# A minibinder along the N-terminal strand of a Nocardia protein

The starting design was a 73-residue minibinder against a polyketide cyclase/dehydrase/lipid transport protein from Nocardia.

Target sequence: MITIITAVEQTIAASPEDLYDLVSVPANWPELIPSSERVEGGTRGSAAVGARFADHIRDPVTGLQTRLDYIVRRAERGKVFEFSAEEPFGRPDVGYTVTYSLEPAPDGTTFRREARTEYSERRPLPRDLLDATLSEPVHGSVYLDNVRAKFEPK

Starting design: RKSRLVLLFGKDGKPPFPPDPEVIEAFMIIELDDDNEELHDLIEEIADAVEDEDEEKVEELLEEFFDVLSELS

Modelled complex:
């Protein structure tokens, strides 16, 4: 079993609820997430547990294109928004789970995005998929900067 | 056998040496629970290179690690 976890976090001057209401709406992602080109099946508001949607991805570093079909696993307003991919990369044996965590802080809210990839060493991921996974820390920083820009005036 | 590697990154996607909490914004954790000794040996070499603050060696070993990781079947 191989597990790769990537995470980014920033403290943003906004309430946990306001941040949640922005990032838990997958239709907002193409504006915020550099790798998200288009979302299908998104709701008009925050996605509830069991909601399904597809994110059409182009990795801005590797150029890898893929479709991730997501299902929401946890949705607690102002606290956690978690979703997992079904058959990520065409692989039913791969786990891919993304967790947004929101924690109050003295000067705002600490927003953390964590991505967890799990697979068997008997069926390795191709190198270009690994490269896309490895670039997530950089892309996550850009994502969090874009989220911050919605709340903090320049 | 189990091995764990933690890597810390700044906005540029590179580990800051020496570590600086004001620059570090991201991390990566790699966890191996398998019998492949080559992968575990590479994790140990990467950890040693991080301790030595050898950015070039960390890059070289990470490239080798991911080549090996992607070639297993």
């Amino acid at each position: 079993m191989i597990t790769i976890i990537t995470a980014v976090e920033q403290t943003i001057a906004a309430s946990p609820e306001d941040l949640y209401d922005l990032v838990s709406v997958p239709a907002n992602w193409p504006e915020l997430i550099p790798s998200s080109e288009r979302v299908e099946g998104g709701t008009r508001g925050s996605a509830a547990v069991g909601a399904r949607f597809a994110d059409h991805i182009r990795d801005p570093v590797t150029g890898l294109q893929t479709r991730l079909d997501y299902i929401v696993r946890r949705a607690e307003r102002g606290k956690v928004f978690e979703f997992s991919a079904e058959e990520p990369f065409g692989r039913p044996d791969v786990g891919y789970t993304v967790t947004y965590s929101l924690e109050p802080a003295p000067d705002g809210t600490t927003f953390r995005r964590e991505a967890r990839t799990e697979y068997s060493e008997r069926r390795p991921l191709p190198r270009d998929l690994l490269d896309a996974t490895l670039s997530e820390p950089v892309h996550g920083s850009v994502y969090l900067d874009n989220v911050r820009a919605k709340f903090e005036p320049k | 056998r189990k091995s764990r590697l933690v890597l810390l990154f700044g906005k540029d996607g590179k580990p800051p040496f020496p570590p600086d909490p004001e620059v570090i914004e991201a991390f990566m954790i790699i966890e191996l629970d398998d019998d492949n000794e080559e992968l575990h040996d590479l994790i140990e070499e990467i950890a040693d290179a991080v301790e030595d603050e050898d950015e070039e060696k960390v890059e070289e070993l990470l490239e080798e690690f991911f080549d090996v990781l992607s070639e297993l079947s």

Every structure and outcome here came from computation, not from measurement at the bench.

The binder's second strand, from Glu25 to Asp33, ran antiparallel to target Met1 through Glu9, joined by backbone hydrogen bonds. Its second helix laid Phe66 and Leu69 against target Tyr119, Leu130 and Leu134, while binder Glu63 and Asp67 formed salt bridges with target Arg127. From a loop, binder Lys11 reached target Asp145.

## The Lys11 loop, paired strand and helix

With K11R and S73Q in place, the binder was predicted to match the starting design, which remained the incumbent. Arginine preserved the positive charge and the salt bridge to target Asp145. At the binder's terminus, Gln73 only brushed the target, much as serine had.

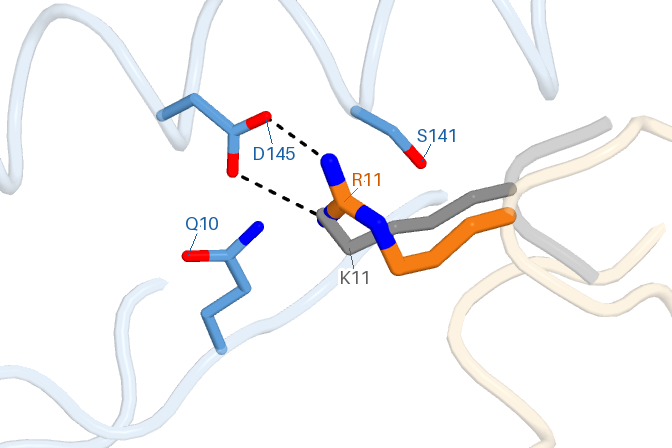
K11R near target Gln10, Ser141 and Asp145, with the old side chain gray, the new one orange and target residues blue. Only one of the repeated predictions is pictured each time, with dashes for its possible hydrogen bonds; some don't hold up in repeat predictions, and the text doesn't count them.

D33M and L69F, placed in the incumbent, shifted predicted binding very unfavorably. Binder Asp33 had paired its backbone with target Met1, and Leu69 had rested against target Tyr119 and Leu130. The mutant could not be placed reliably. A rigid ring may have crowded that patch, but either change could have been responsible.

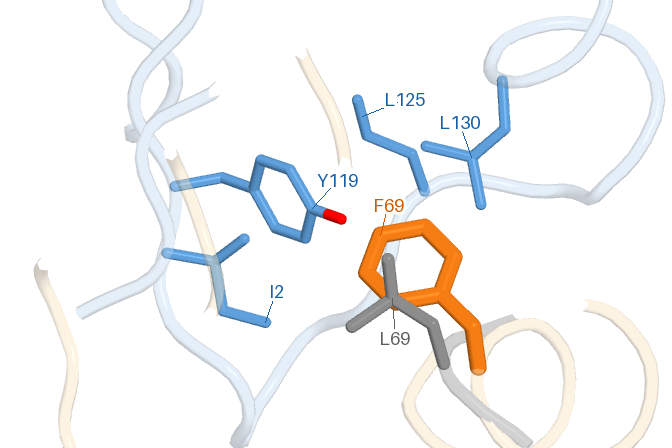
L69F laid onto the earlier pose, with target Ile2, Tyr119, Leu125 and Leu130.

F27E and L69M rendered the binder stickier in the prediction, and this mutant became the incumbent. Binder Phe27 had leaned on target Ala7 and Arg112; glutamate kept the backbone bond to the former and formed a salt bridge with the latter. Flexible Met69 retained leucine's partners and also reached target Ile2, Ile4 and Leu125. Charge pairing, fuller hydrophobic packing or both may have helped.

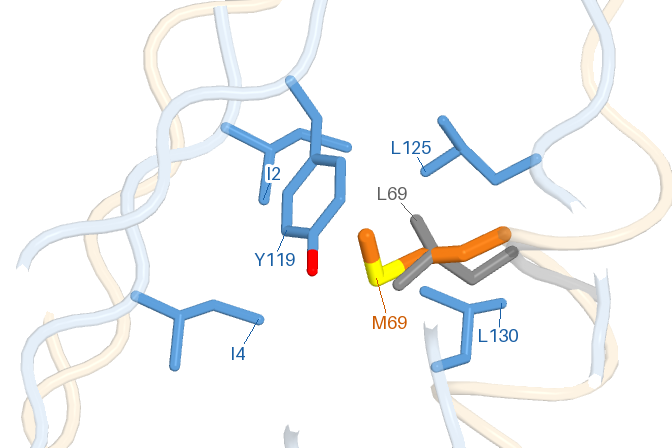
L69M among target Ile2, Ile4, Tyr119, Leu125 and Leu130.

Carrying I30H and D67Q, the binder was predicted to fall far short of the incumbent. No dependable bound arrangement emerged. Histidine put a polar ring where binder Ile30 had touched the nonpolar target Ile4, and glutamine removed a charge paired with target Arg127. Either could have been costly.

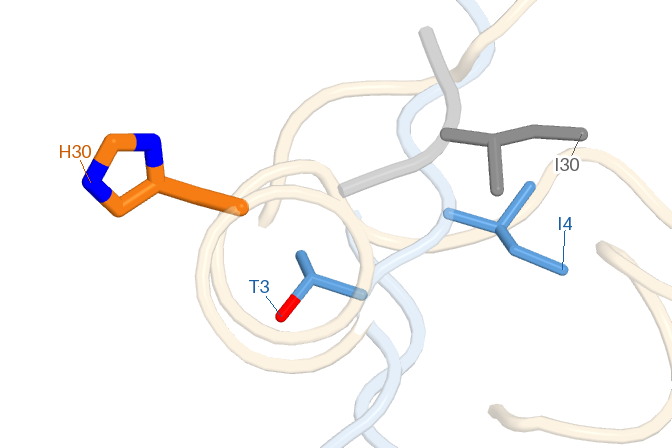
I30H laid onto the earlier pose, beside target Thr3 and Ile4.

E25K and E27D left computed binding about where it was, and were not kept. Binder Lys25 held the backbone bond to target Glu9 but lost glutamate's hydrogen bonds to target Gln10 and Ser141, perhaps offset by relief of repulsion from target Asp145. The shorter binder Asp27 still reached target Arg112.

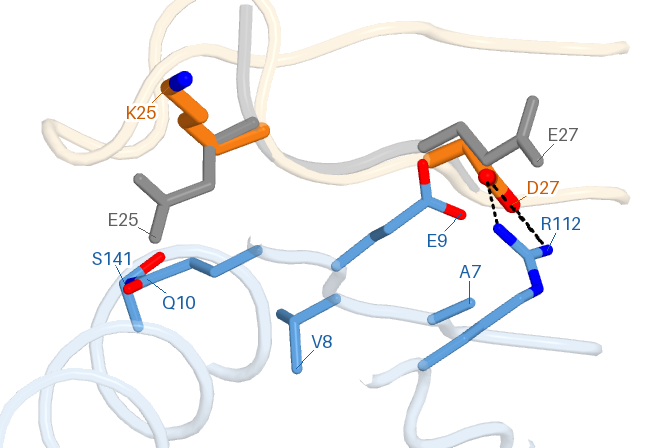
E25K and E27D with target Ala7 through Gln10, Arg112 and Ser141.

A26Q and E31I made the modelled binder stickier, and both were carried forward. Binder Ala26 had touched only target Pro137. Glutamine extended to target Val8 and Gly140, and its amide hydrogen-bonded to Ser141 and the Pro137 backbone. Binder Gly13 also gained a backbone bond to that proline. Ile31 simply kept glutamate's backbone pairing with target Thr3, so the contacts pointed toward Gln26, although neither change was tested alone.

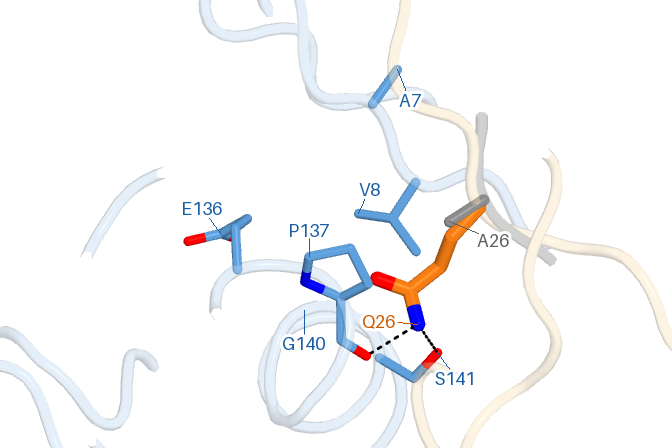
A26Q near target Val8, Pro137, Gly140 and Ser141.

With E63N and S73Q, the binder was expected to perform like the incumbent, which stayed. Binder Asn63 traded a salt bridge with target Arg127 for a hydrogen bond, while removing a negative charge near target Asp131; these effects may have cancelled. Binder Gln73 found no lasting partner where serine had only grazed the target.

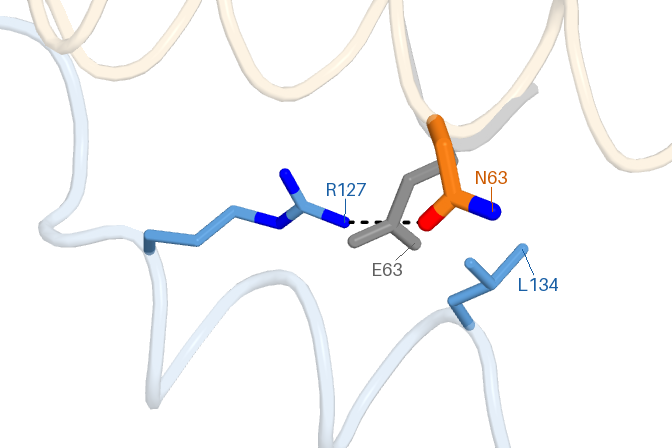
E63N beside target Arg127 and Leu134.

## The strand entrance and the loops

I24P and E25K shifted predicted binding unfavorably. Unlike isoleucine, binder Pro24 settled against target Gln10, Ser141 and Leu144. However, Lys25 lacked glutamate's side-chain hydrogen bonds, and binder Gln26 and Gly13 lost their bonds to target Ser141 and Pro137, respectively. Since E25K had appeared in a neutral mutant earlier, the cost may have come from proline or the altered surroundings.

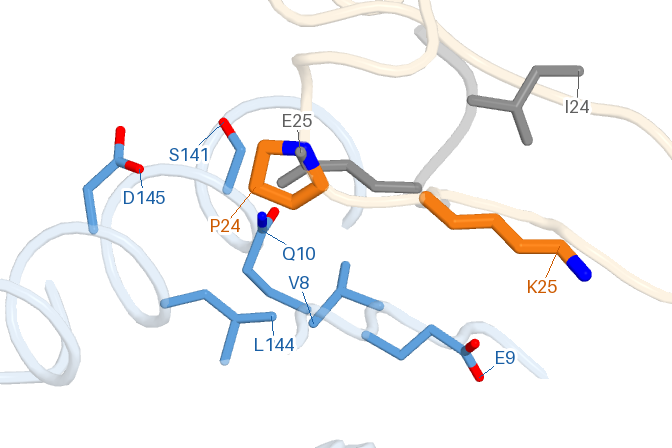
I24P and E25K near target Glu9, Gln10, Ser141, Leu144 and Asp145.

P18K and I24P rendered the binder far less sticky in the prediction. Neither position engaged the target steadily, before or after, so direct contacts did not explain the result. Moving a proline may have reshaped the binder's loop: its Gly13 lost the bond to target Pro137, and its Glu25 the bond to target Gln10.

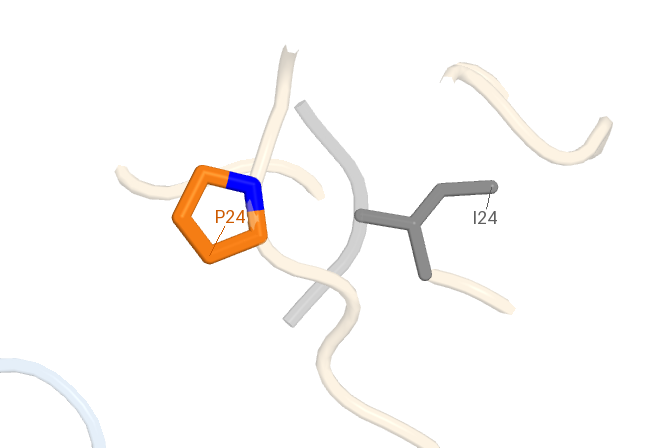
I24P, with no target residue near enough to be drawn.

With G13W and E25M in place, the binder was predicted to underperform the incumbent by a wide margin. Binder Trp13 lay against target Pro137 without glycine's backbone bond, and Met25 kept the strand pairing but lost the hydrogen bonds to target Gln10 and Ser141. Nonpolar bulk apparently substituted poorly for these polar links.

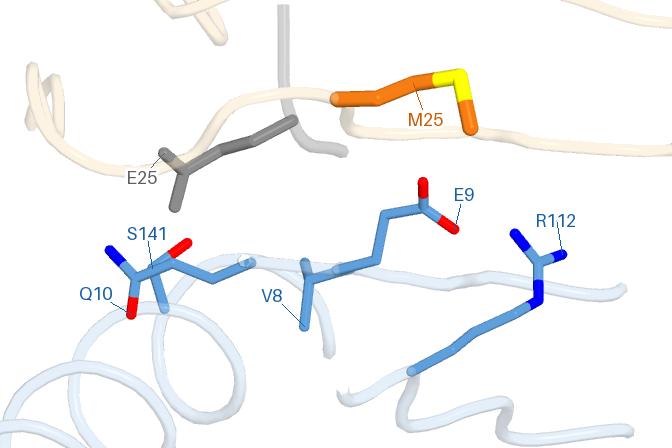
E25M near target Val8, Glu9, Gln10, Arg112 and Ser141.

G13V and L72F moved computed binding sharply downward. Binder Val13 lost hold of target Pro137, while Phe72, like leucine, only skimmed the surface around target Ile2. Branched valine may have resisted a loop shape open to glycine, and nearby binder Lys11 also lost contact with target Ser141.

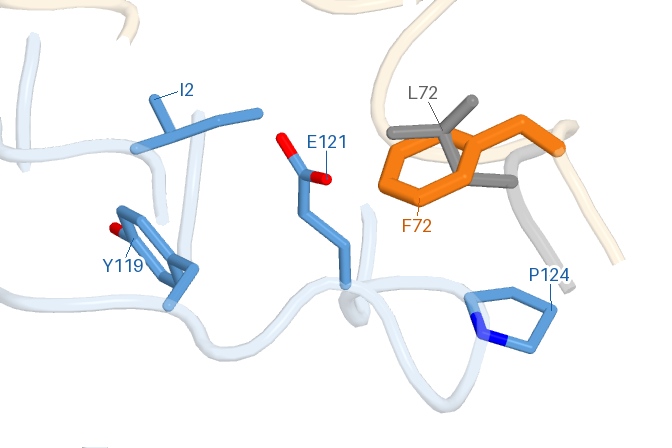
L72F near target Ile2, Tyr119, Glu121 and Pro124.

## Binder Lys11 and the middle of the strand

K11N and I30Y left the modelled binder much less sticky. Its position on the target was uncertain. Asparagine removed the charge that binder Lys11 had offered target Asp145. Binder Ile30 had only grazed target Thr3 in this incumbent, so any harm from bulky tyrosine may have involved the binder's own fold.

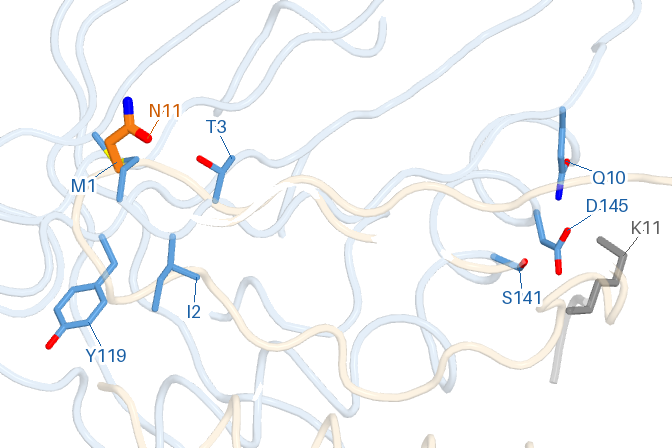
K11N laid onto the earlier pose, with target residues including Gln10, Ser141 and Asp145.

Bearing K11Q and I30K, the binder was predicted to trail the incumbent badly. Again no trustworthy complex emerged. Glutamine could not supply the salt bridge to target Asp145, and lysine put a charge at a hydrophobic strand position. Every mutant replacing binder Ile30 had fared this way, but always alongside a change that removed a salt bridge, leaving the cause unresolved.

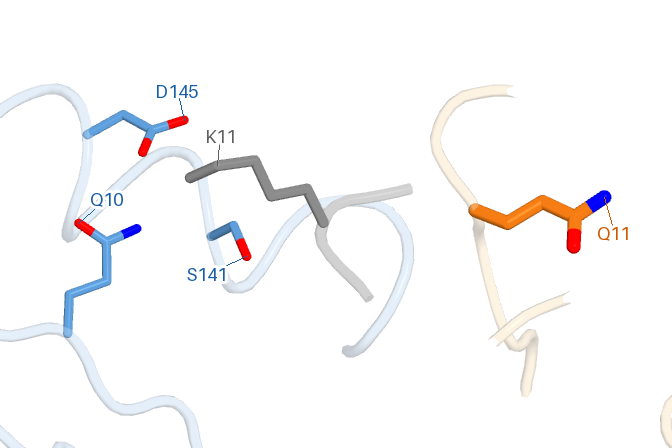
K11Q laid onto the earlier pose, with target Gln10, Ser141 and Asp145.

## The helix end, paired strand and Gly13 loop

E25S and S70K, introduced into the incumbent, greatly weakened predicted binding. Binder Lys70 kept serine's contact with target Arg127, reached Leu130 and formed a salt bridge with Asp131. However, the short binder Ser25 lost the hydrogen bonds to target Gln10 and Ser141, and binder Phe9 and Gly13 lost their links to target Pro137. Those losses may have outweighed the gains along the helix.

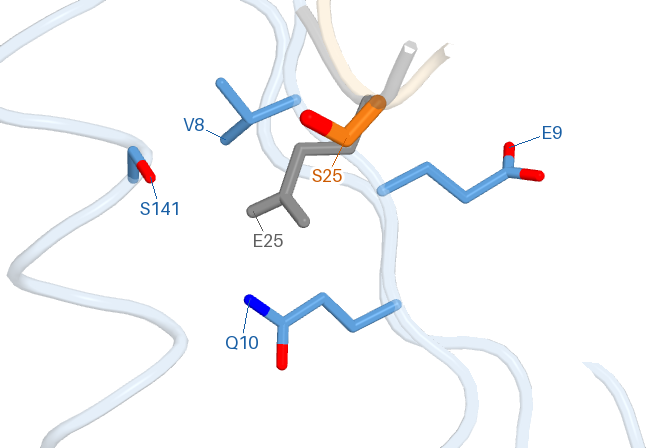
E25S near target Val8, Glu9, Gln10 and Ser141.

M28W and L72H made the binder less sticky in the computation. Binder Trp28 retained methionine's contacts with target Thr6 and Leu134 but not Pro137, which also lost its links to binder Phe9 and Gly13. The large ring may have disturbed that cluster. Binder His72 made no persistent contact, though leucine had made little.

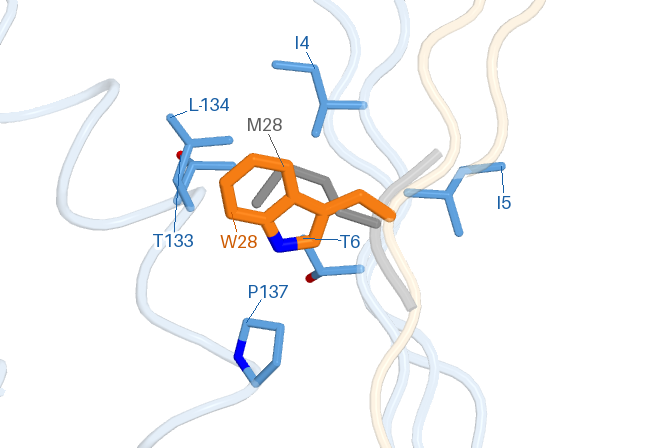
M28W among target Ile4, Thr6, Thr133, Leu134 and Pro137.

With G13V and L72W, the binder was predicted to perform far below the incumbent. Binder Trp72, reaching well beyond leucine, spread over target Met1, Ile2, Tyr119, Glu121 and Arg122 and made a backbone bond to Arg123. Yet binder Val13 again lost the bond to target Pro137, suggesting that extra packing at the tail could not repay a disturbed loop.

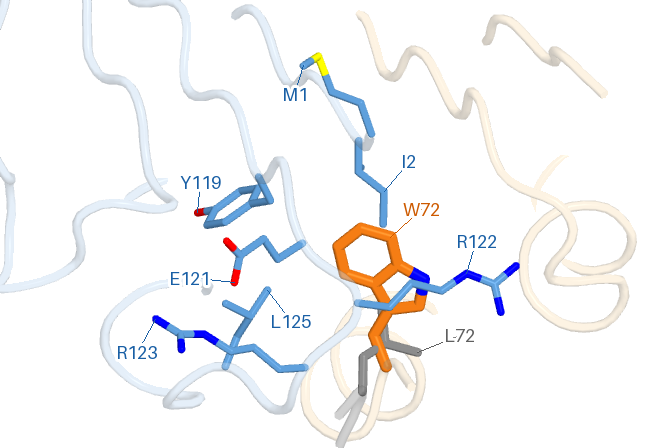
L72W among target Met1, Ile2, Tyr119, Glu121, Arg122 and Arg123.

## The whole interface

The best design carried A26Q, F27E, E31I and L69M. It was predicted to bind far better than the start, with a confidently modelled interface.

Final design: RKSRLVLLFGKDGKPPFPPDPEVIEQEMIIILDDDNEELHDLIEEIADAVEDEDEEKVEELLEEFFDVMSELS

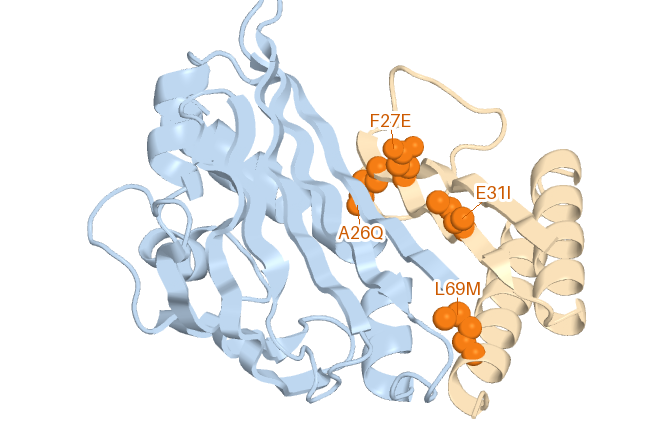
The final complex, with the target pale blue, the binder pale orange and side chains that differ from the start as orange spheres.

The predictions favored a binder strand paired with the target's N-terminal strand through positions 25, 27, 29, 31 and 33. Gains came with glutamine at 26, hydrogen-bonding to target Pro137 and Ser141; an acid at 27, facing target Arg112; and a flexible hydrophobic side chain at 69, reaching target Ile2, Ile4, Tyr119 and Leu130. Binder Ile31 accompanied them without adding contacts.

The favored design also kept a positive charge at 11, glycine at 13, hydrogen-bonding glutamate at 25, methionine at 28, isoleucine at 30, an aromatic ring at 66 and an acid at 67. Positions 63 and 73 were tolerant, and lysine at 25 was tolerated in one setting. Because changes came in pairs, these preferences remained inferences. The predictions disfavored mutants with proline at 24, bulk at 13, or rings at 28 or 69, and those that gained contacts near the tail while giving up the network around target Gln10, Pro137 and Ser141.